The target is a DUF305 domain-containing protein from Pseudomonadota.

Target sequence: MKKLMTFITLSAVAVSNYAQANEQPHQAHMNMPMSTDSAMQQELMQGMNQMNQDMMAAAQYKDPDVAFAAGMLPHHIGAVKMAEVELKYGKDPEMRKLAEDIINAQQAEIEQMQKWLKAHNKKASRSLHPR

Starting nanobody, numbered sequentially rather than by an antibody scheme: QVQLVESGGGLVQAGGSLRLSCAASGFTFSSRYMWWYRQAPGKEREWVAAIRYDGGSTWYADSVKGRFTISRDNAKNTVYLQMNSLKPEDTAVYYCNVGVLDSGGKTEKYWGQGTQVTVSA

The two are predicted to dock like this:
Amino acid sequence: MKKLMTFITLSAVAVSNYAQANEQPHQAHMNMPMSTDSAMQQELMQGMNQMNQDMMAAAQYKDPDVAFAAGMLPHHIGAVKMAEVELKYGKDPEMRKLAEDIINAQQAEIEQMQKWLKAHNKKASRSLHPR
Amino acid sequence: QVQLVESGGGLVQAGGSLRLSCAASGFTFSSRYMWWYRQAPGKEREWVAAIRYDGGSTWYADSVKGRFTISRDNAKNTVYLQMNSLKPEDTAVYYCNVGVLDSGGKTEKYWGQGTQVTVSA
Repeated sequence: MKKLMTFITLSAVAVSNYAQANEQPHQAHMNMPMSTDSAMQQELMQGMNQMNQDMMAAAQYKDPDVAFAAGMLPHHIGAVKMAEVELKYGKDPEMRKLAEDIINAQQAEIEQMQKWLKAHNKKASRSLHPR
Repeated sequence: QVQLVESGGGLVQAGGSLRLSCAASGFTFSSRYMWWYRQAPGKEREWVAAIRYDGGSTWYADSVKGRFTISRDNAKNTVYLQMNSLKPEDTAVYYCNVGVLDSGGKTEKYWGQGTQVTVSA
């Protein structure tokens, strides 16, 4: 094993391993939790992946008010989930206080956007089918 | 006006249990997270527990995990703190707290008057 990293194998394997470990997995890490991640890291990644998926779907709306609400809503839901992870795992009083403040403020804005989208459901439906 | 009224405190022996209540009014209770804090004599107020607006998630300070349970009844506009396996270090005034959006678009924090919990050795 002291020669396991010999450059005979590393020159050909390094290109493959680099692509797998350093270059190619970047997209996989951004989109999926790794099995070696802590519970905190897995919860953060899950929330961010859901947020990204829902925000990208909002780009399908042609009406700019609908697109704003439909995109900003999952953004806020994701931010609140990140703050909840801080409540669960965090130790620092300043960051925990910030997380509480984020939850209180952004949950109110989530409610506002949910109400608005519900009240404009015909407008949102027409905007979703851009012909 | 936002009002929060805590009750259920008292004197209890170590190992005992108490259930605190916080009756809320003056805001849409079912749309807000609710928070419990406590303040021991000579110490800073510290966070104890939180509950999501629908009761679907709860969070606890490490010092109370496994012993305290936060819950809510949105039909009664009330949040609860069930305190089991009480210890002398749980002695404090307990407060509920809520953040509510004011007319200027800023979230303001509201506190109840508190309820005293005293745990004797």

All structures and changes in binding described here are predictions, not measurements.

## Mutant 1

The binder receives R32W, W59A and G99S. Its R32 hydrogen-bonds to the backbone of target N104, W59 lies against target E84, L87 and K88 and bonds to E84's backbone, and G99 grazes target N104. With these mutations, predicted affinity falls sharply. No reliable bound structure emerges. Losing the broad W59 ring is a plausible cause, but the three effects cannot be separated.

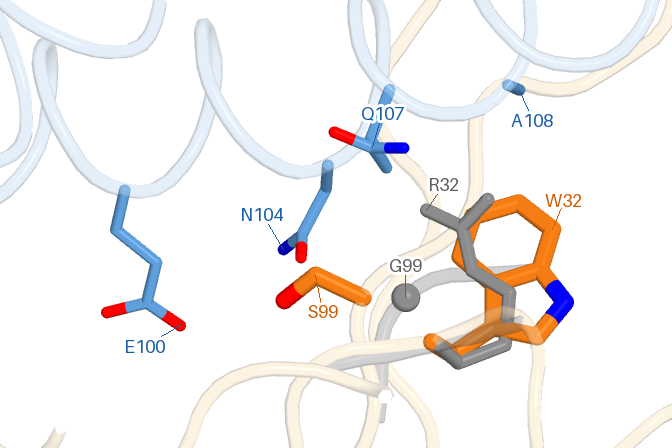
R32W and G99S overlaid on the starting pose near target E100, N104, Q107 and A108, with old side chains gray, new ones orange and target residues blue. Dashes in these pictures mark polar contacts in a single prediction; the text follows the consensus of the predictions, so the two can differ.

## Mutant 2

R32N removes the arginine bonded to target N104, and Y53R replaces a CDR2 ring resting on target Q107. If we introduce both, we expect looser binding. N32 makes no lasting contact, and R53 only brushes target Q107, I110 and Q114. Binder S31 gains a hydrogen bond to target E111 and binder R52 a salt bridge to target E84, apparently too little to compensate.

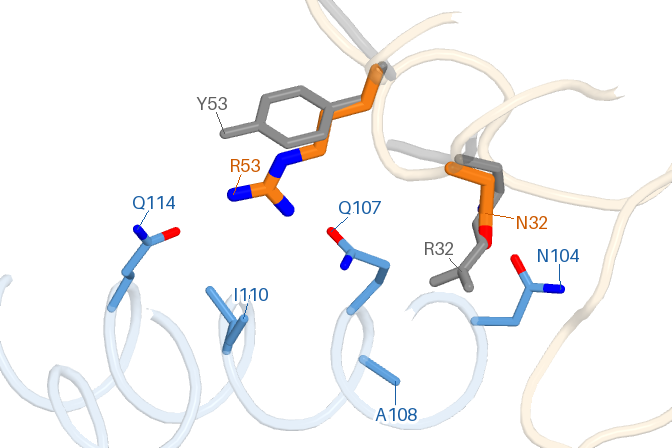
Y53R and R32N near target N104, Q107, I110 and Q114.

## Mutant 3

S31T alters a serine that skims target Q107 and E111, while R32Y replaces the arginine bonded to target N104. Against the current lead, this pair likely loses heavily on binding. The complex cannot be modelled with confidence. S31T is the milder change, so suspicion falls on losing the flexible, charged R32.

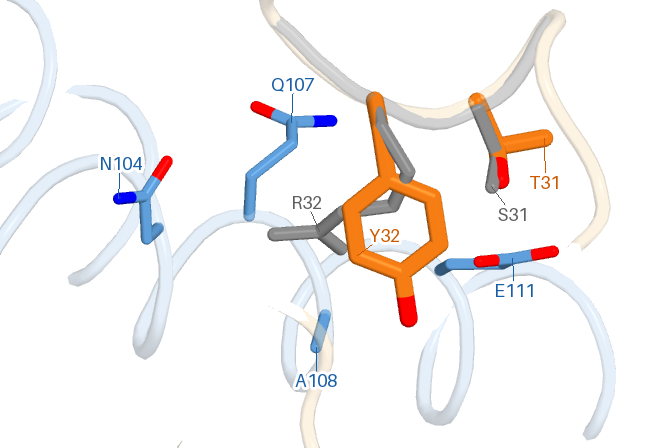
R32Y and S31T overlaid on the starting pose near target N104, Q107, A108 and E111.

## Mutant 4

This mutant combines Y33Q and L101F. Binder Y33 hydrogen-bonds to target E84 and leans on I103 and Q107, while binder L101 touches target A108. With both changes, affinity will probably decrease greatly. The binder finds no dependable position. Glutamine can hydrogen-bond but lacks tyrosine's flat surface, though L101F may share responsibility.

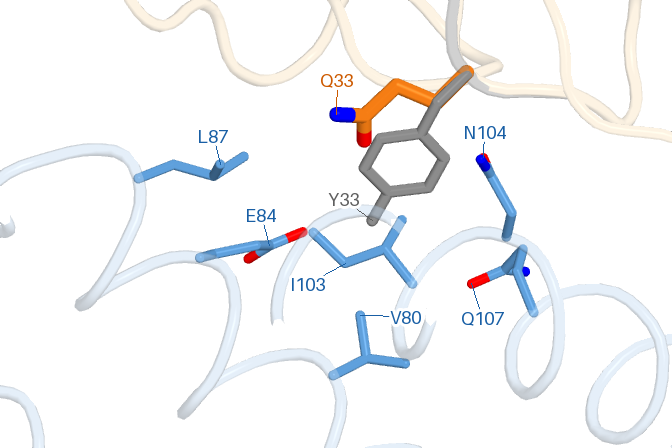
Y33Q overlaid on the starting pose near target E84, I103 and Q107.

## Mutant 5

The mutations are W59R, T107V and K109N. Binder W59 covers target E84, L87 and K88, and binder T107 meets target N104. Binder K109 forms salt bridges with target E100 and D101, close to the like-charged target K97. There is reason to expect that the trio makes binding much weaker. The model settles on no clear arrangement, perhaps because an aromatic contact and the lysine's charge disappear together.

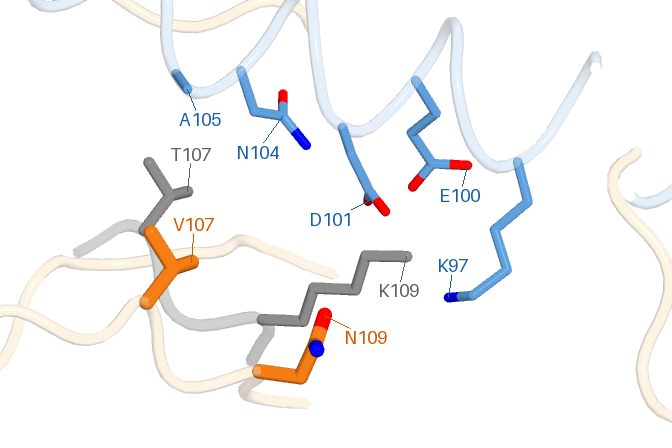
K109N and T107V overlaid on the starting pose near target K97, E100, D101 and N104.

## Mutant 6

Y33N shortens the residue spanning target E84, I103 and Q107, and Y53W enlarges the ring on target Q107. Given these mutations, the variant is expected to fall far short of the current lead. Its placement is uncertain. Asparagine is probably too short to do Y33's job, although the added bulk of W53 could also matter.

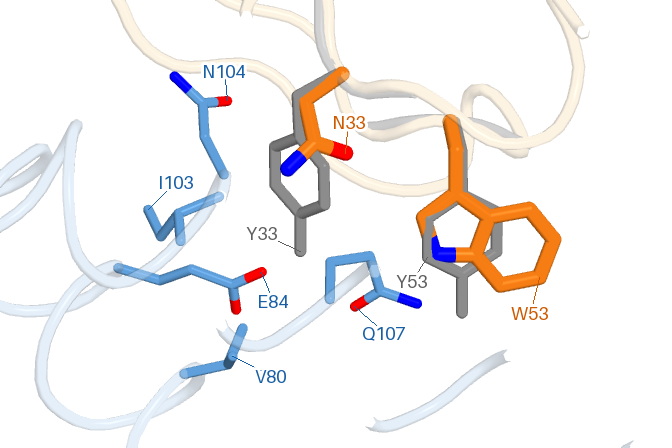
Y33N and Y53W overlaid on the starting pose near target E84, I103 and Q107.

## Mutant 7

G99Y puts a ring on a CDR3 glycine that just reaches target N104. With G99Y alone, predicted affinity drops steeply. No trustworthy complex results. There may be little room beside N104, or the loop may need glycine's backbone freedom.

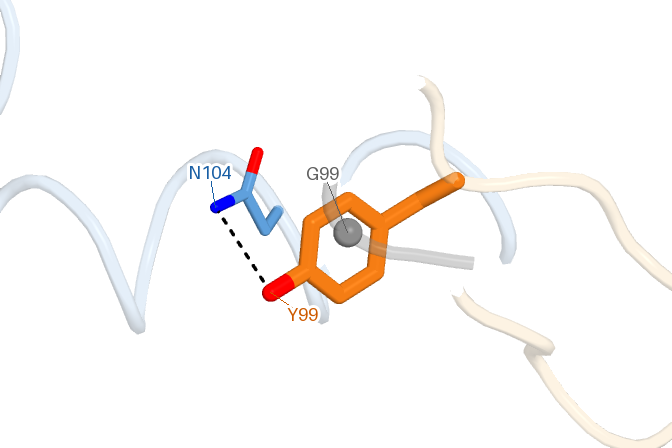
G99Y beside target N104.

## Mutant 8

Y53K exchanges the ring resting on target Q107 for a flexible amine. If we introduce it, the prediction is tighter binding, and this mutant becomes the current lead. K53 hydrogen-bonds to Q107. Binder R52 gains a salt bridge to target E84 and binder T107 reaches target A105, while binder R32 gives up its bond to target N104.

The R52 bridge also appears in mutant 2, so it is not sufficient alone. Lysine's direct bond to Q107, which arginine does not make there, may be the useful difference.

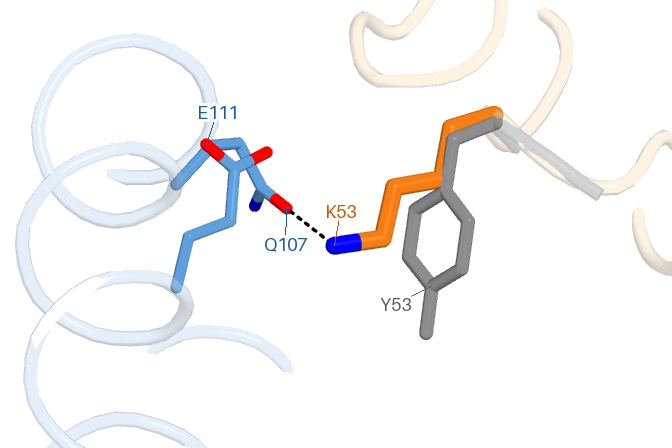
Y53K near target Q107 and E111.

## Mutant 9

Y33T, G99Y and T107R enter together. Binder Y33 spans target E84, I103 and Q107, G99 sits near target N104, and T107 contacts target N104 and A105. Against the current lead, the combination likely loses badly on binding. It has no credible docked structure. G99Y is already damaging alone and could account for this.

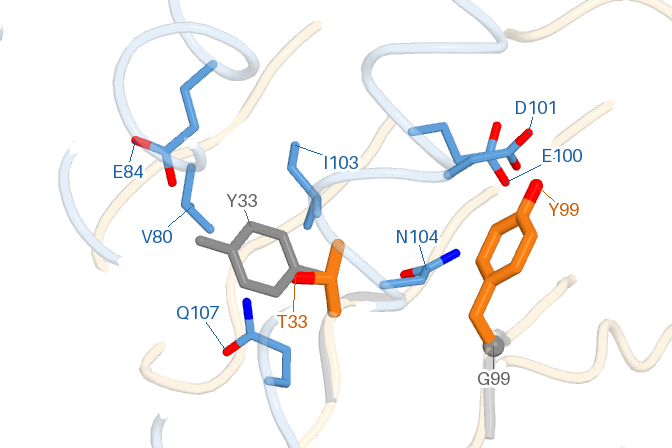
Y33T and G99Y overlaid on the lead's pose near target E84, I103, N104 and Q107.

## Mutant 10

S31R lengthens a residue that skims target Q107 and E111, and N97T changes one at the fringe of target E100. With this pair, affinity will probably increase, and both mutations join the current lead. R31 lies against E111, while T97 remains marginal. Binder K109 loses its bridge to target D101 but also its unfavorable proximity to target K97. A long, positive side chain plausibly suits the acidic E111, though neither mutation is tested alone.

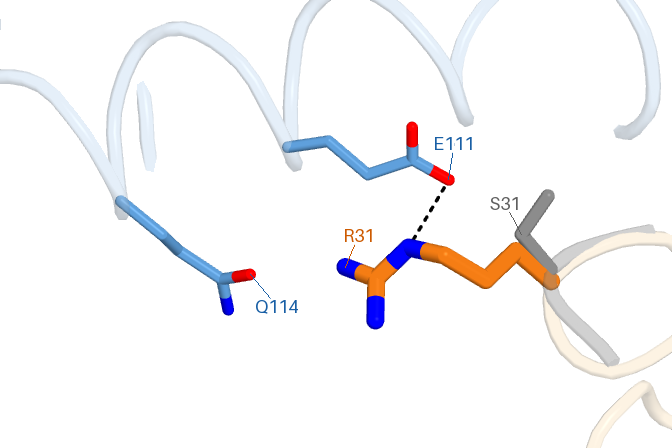
S31R near target E111 and Q114.

## Mutant 11

R32Y comes with two reversions, K53Y and T97N. In the current lead, binder R32 forms a salt bridge with target E111, K53 bonds to target Q107, and T97 grazes target E100. There is reason to expect far weaker binding. The binding mode becomes unclear, probably because two polar anchors go at once.

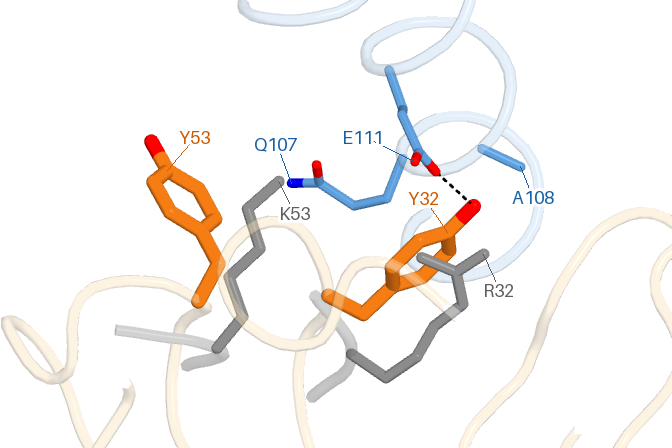
R32Y and K53Y near target Q107, A108 and E111.

## Mutant 12

G56S adds a small side chain at a CDR2 position with no persistent target contact. Given G56S, the variant is expected to roughly equal the current lead, which is retained. S56 also stays clear of the target, consistent with the neutral result.

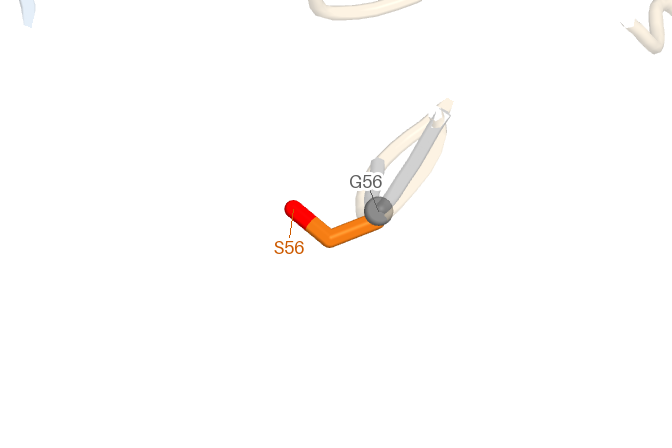
G56S, with no target residue close enough to draw.

## Mutant 13

T107W enlarges the CDR3 residue lying against target N104 and A105. With it, predicted affinity falls a long way. W107 touches the same residues, and binder W59 recovers a bond to the backbone of target E84 that the lead lacks. These contacts do not explain the loss, though the large ring might strain the loop.

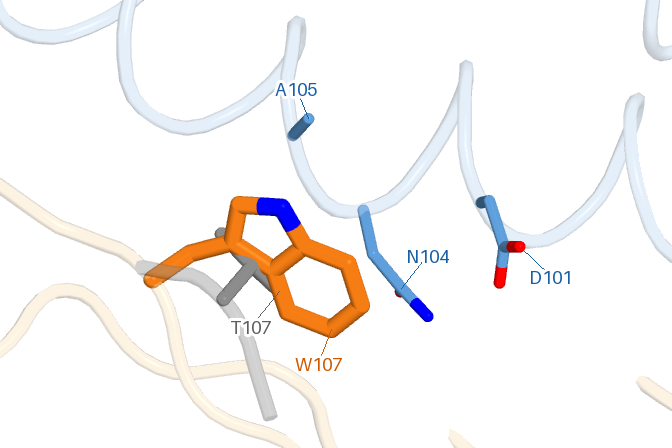
T107W near target D101, N104 and A105.

## Mutant 14

Y33K replaces the tyrosine that bonds to target E84 and leans on I103 and Q107. If we introduce it, we expect much looser binding. No convincing complex forms, although lysine could in principle pair with E84. This single change suggests that the ring's shape and packing matter, in keeping with the glutamine, asparagine and threonine variants.

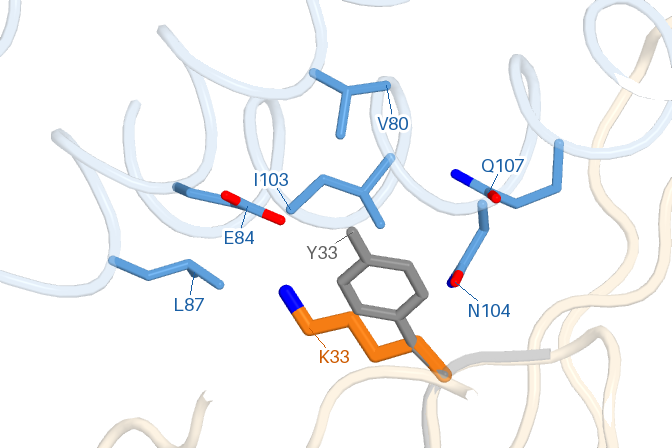
Y33K overlaid on the lead's pose near target E84, I103 and Q107.

## Mutant 15

G56S and S57A change binder residues without lasting target contacts, and L101R replaces the leucine on target A108. Against the current lead, this set likely wins on binding, and all three are carried forward. R101 keeps the A108 contact and adds a hydrogen bond to target Q112, while binder W59 regains its backbone bond to target E84. S56 and A57 remain out of contact. Arginine's long stem and polar tip are the likeliest explanation, since G56S alone is neutral, but S57A may contribute indirectly.

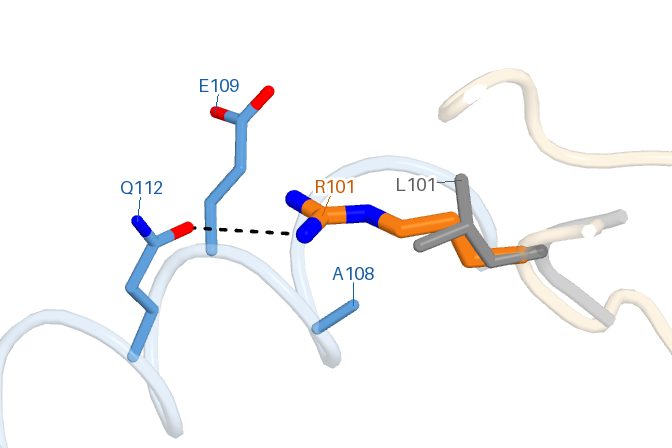
L101R near target A108, E109 and Q112.

## Mutant 16

W35L and W59L shrink two binder tryptophans. W35 contacts target L87, E100, I103 and N104 and hydrogen-bonds to N104, while W59 covers target E84, L87 and K88. With both replaced, affinity will probably decrease sharply, so the lead stands. The binder cannot be reliably placed. Leucine is hydrophobic too, but offers less surface and no side-chain hydrogen bond.

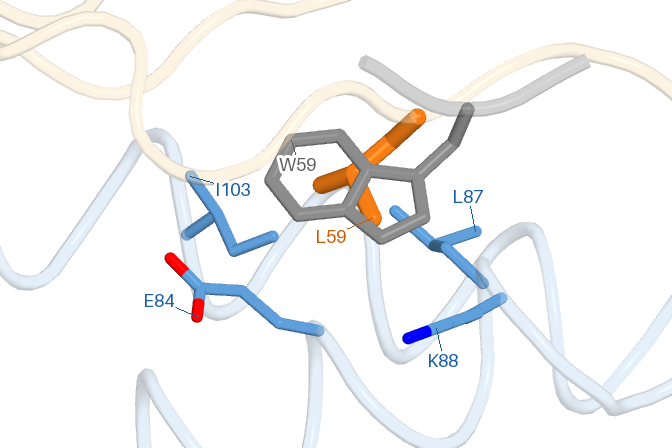
W59L near target E84, L87, K88 and I103.

## What the target wants

The best design is mutant 15, carrying S31R, Y53K, G56S, S57A, N97T and L101R. It has a confidently modelled interface and is predicted to bind far better than the starting nanobody.

Final sequence: QVQLVESGGGLVQAGGSLRLSCAASGFTFSRRYMWWYRQAPGKEREWVAAIRKDGSATWYADSVKGRFTISRDNAKNTVYLQMNSLKPEDTAVYYCTVGVRDSGGKTEKYWGQGTQVTVSA

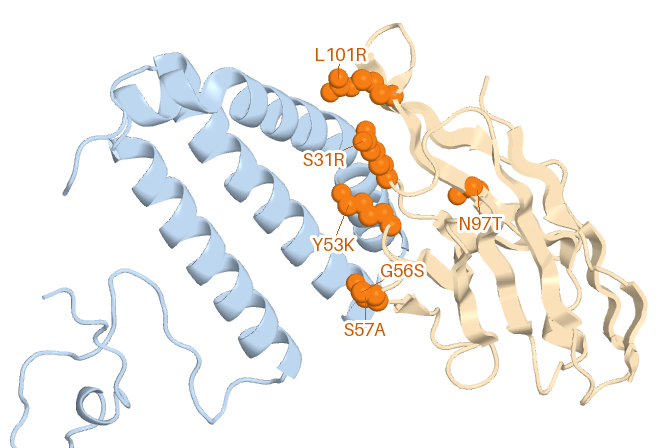
The final complex, with the target pale blue, the binder pale orange and changed side chains as orange spheres.

The predictions favor an aromatic core of binder Y33, W35 and W59 against the helical surface around target E84, L87, I103 and N104. The evidence is most direct for Y33, since the tryptophans are only changed in combination. In the framework, Y37 bonds to target E100, W47 rests on target R96 and D62 pairs with target K91, though none is varied.

Around that core, the models favor long, positive side chains that meet acids or amides: binder R31 and R32 at target E111, R52 at E84, K53 at Q107, R101 at Q112 and K109 at E100. Binder position 56 accepts glycine or serine.

The predictions argue against trading core rings for smaller or charged residues, and against bulky aromatics at binder G99 or T107. They also favor keeping R32, although it is never replaced on its own.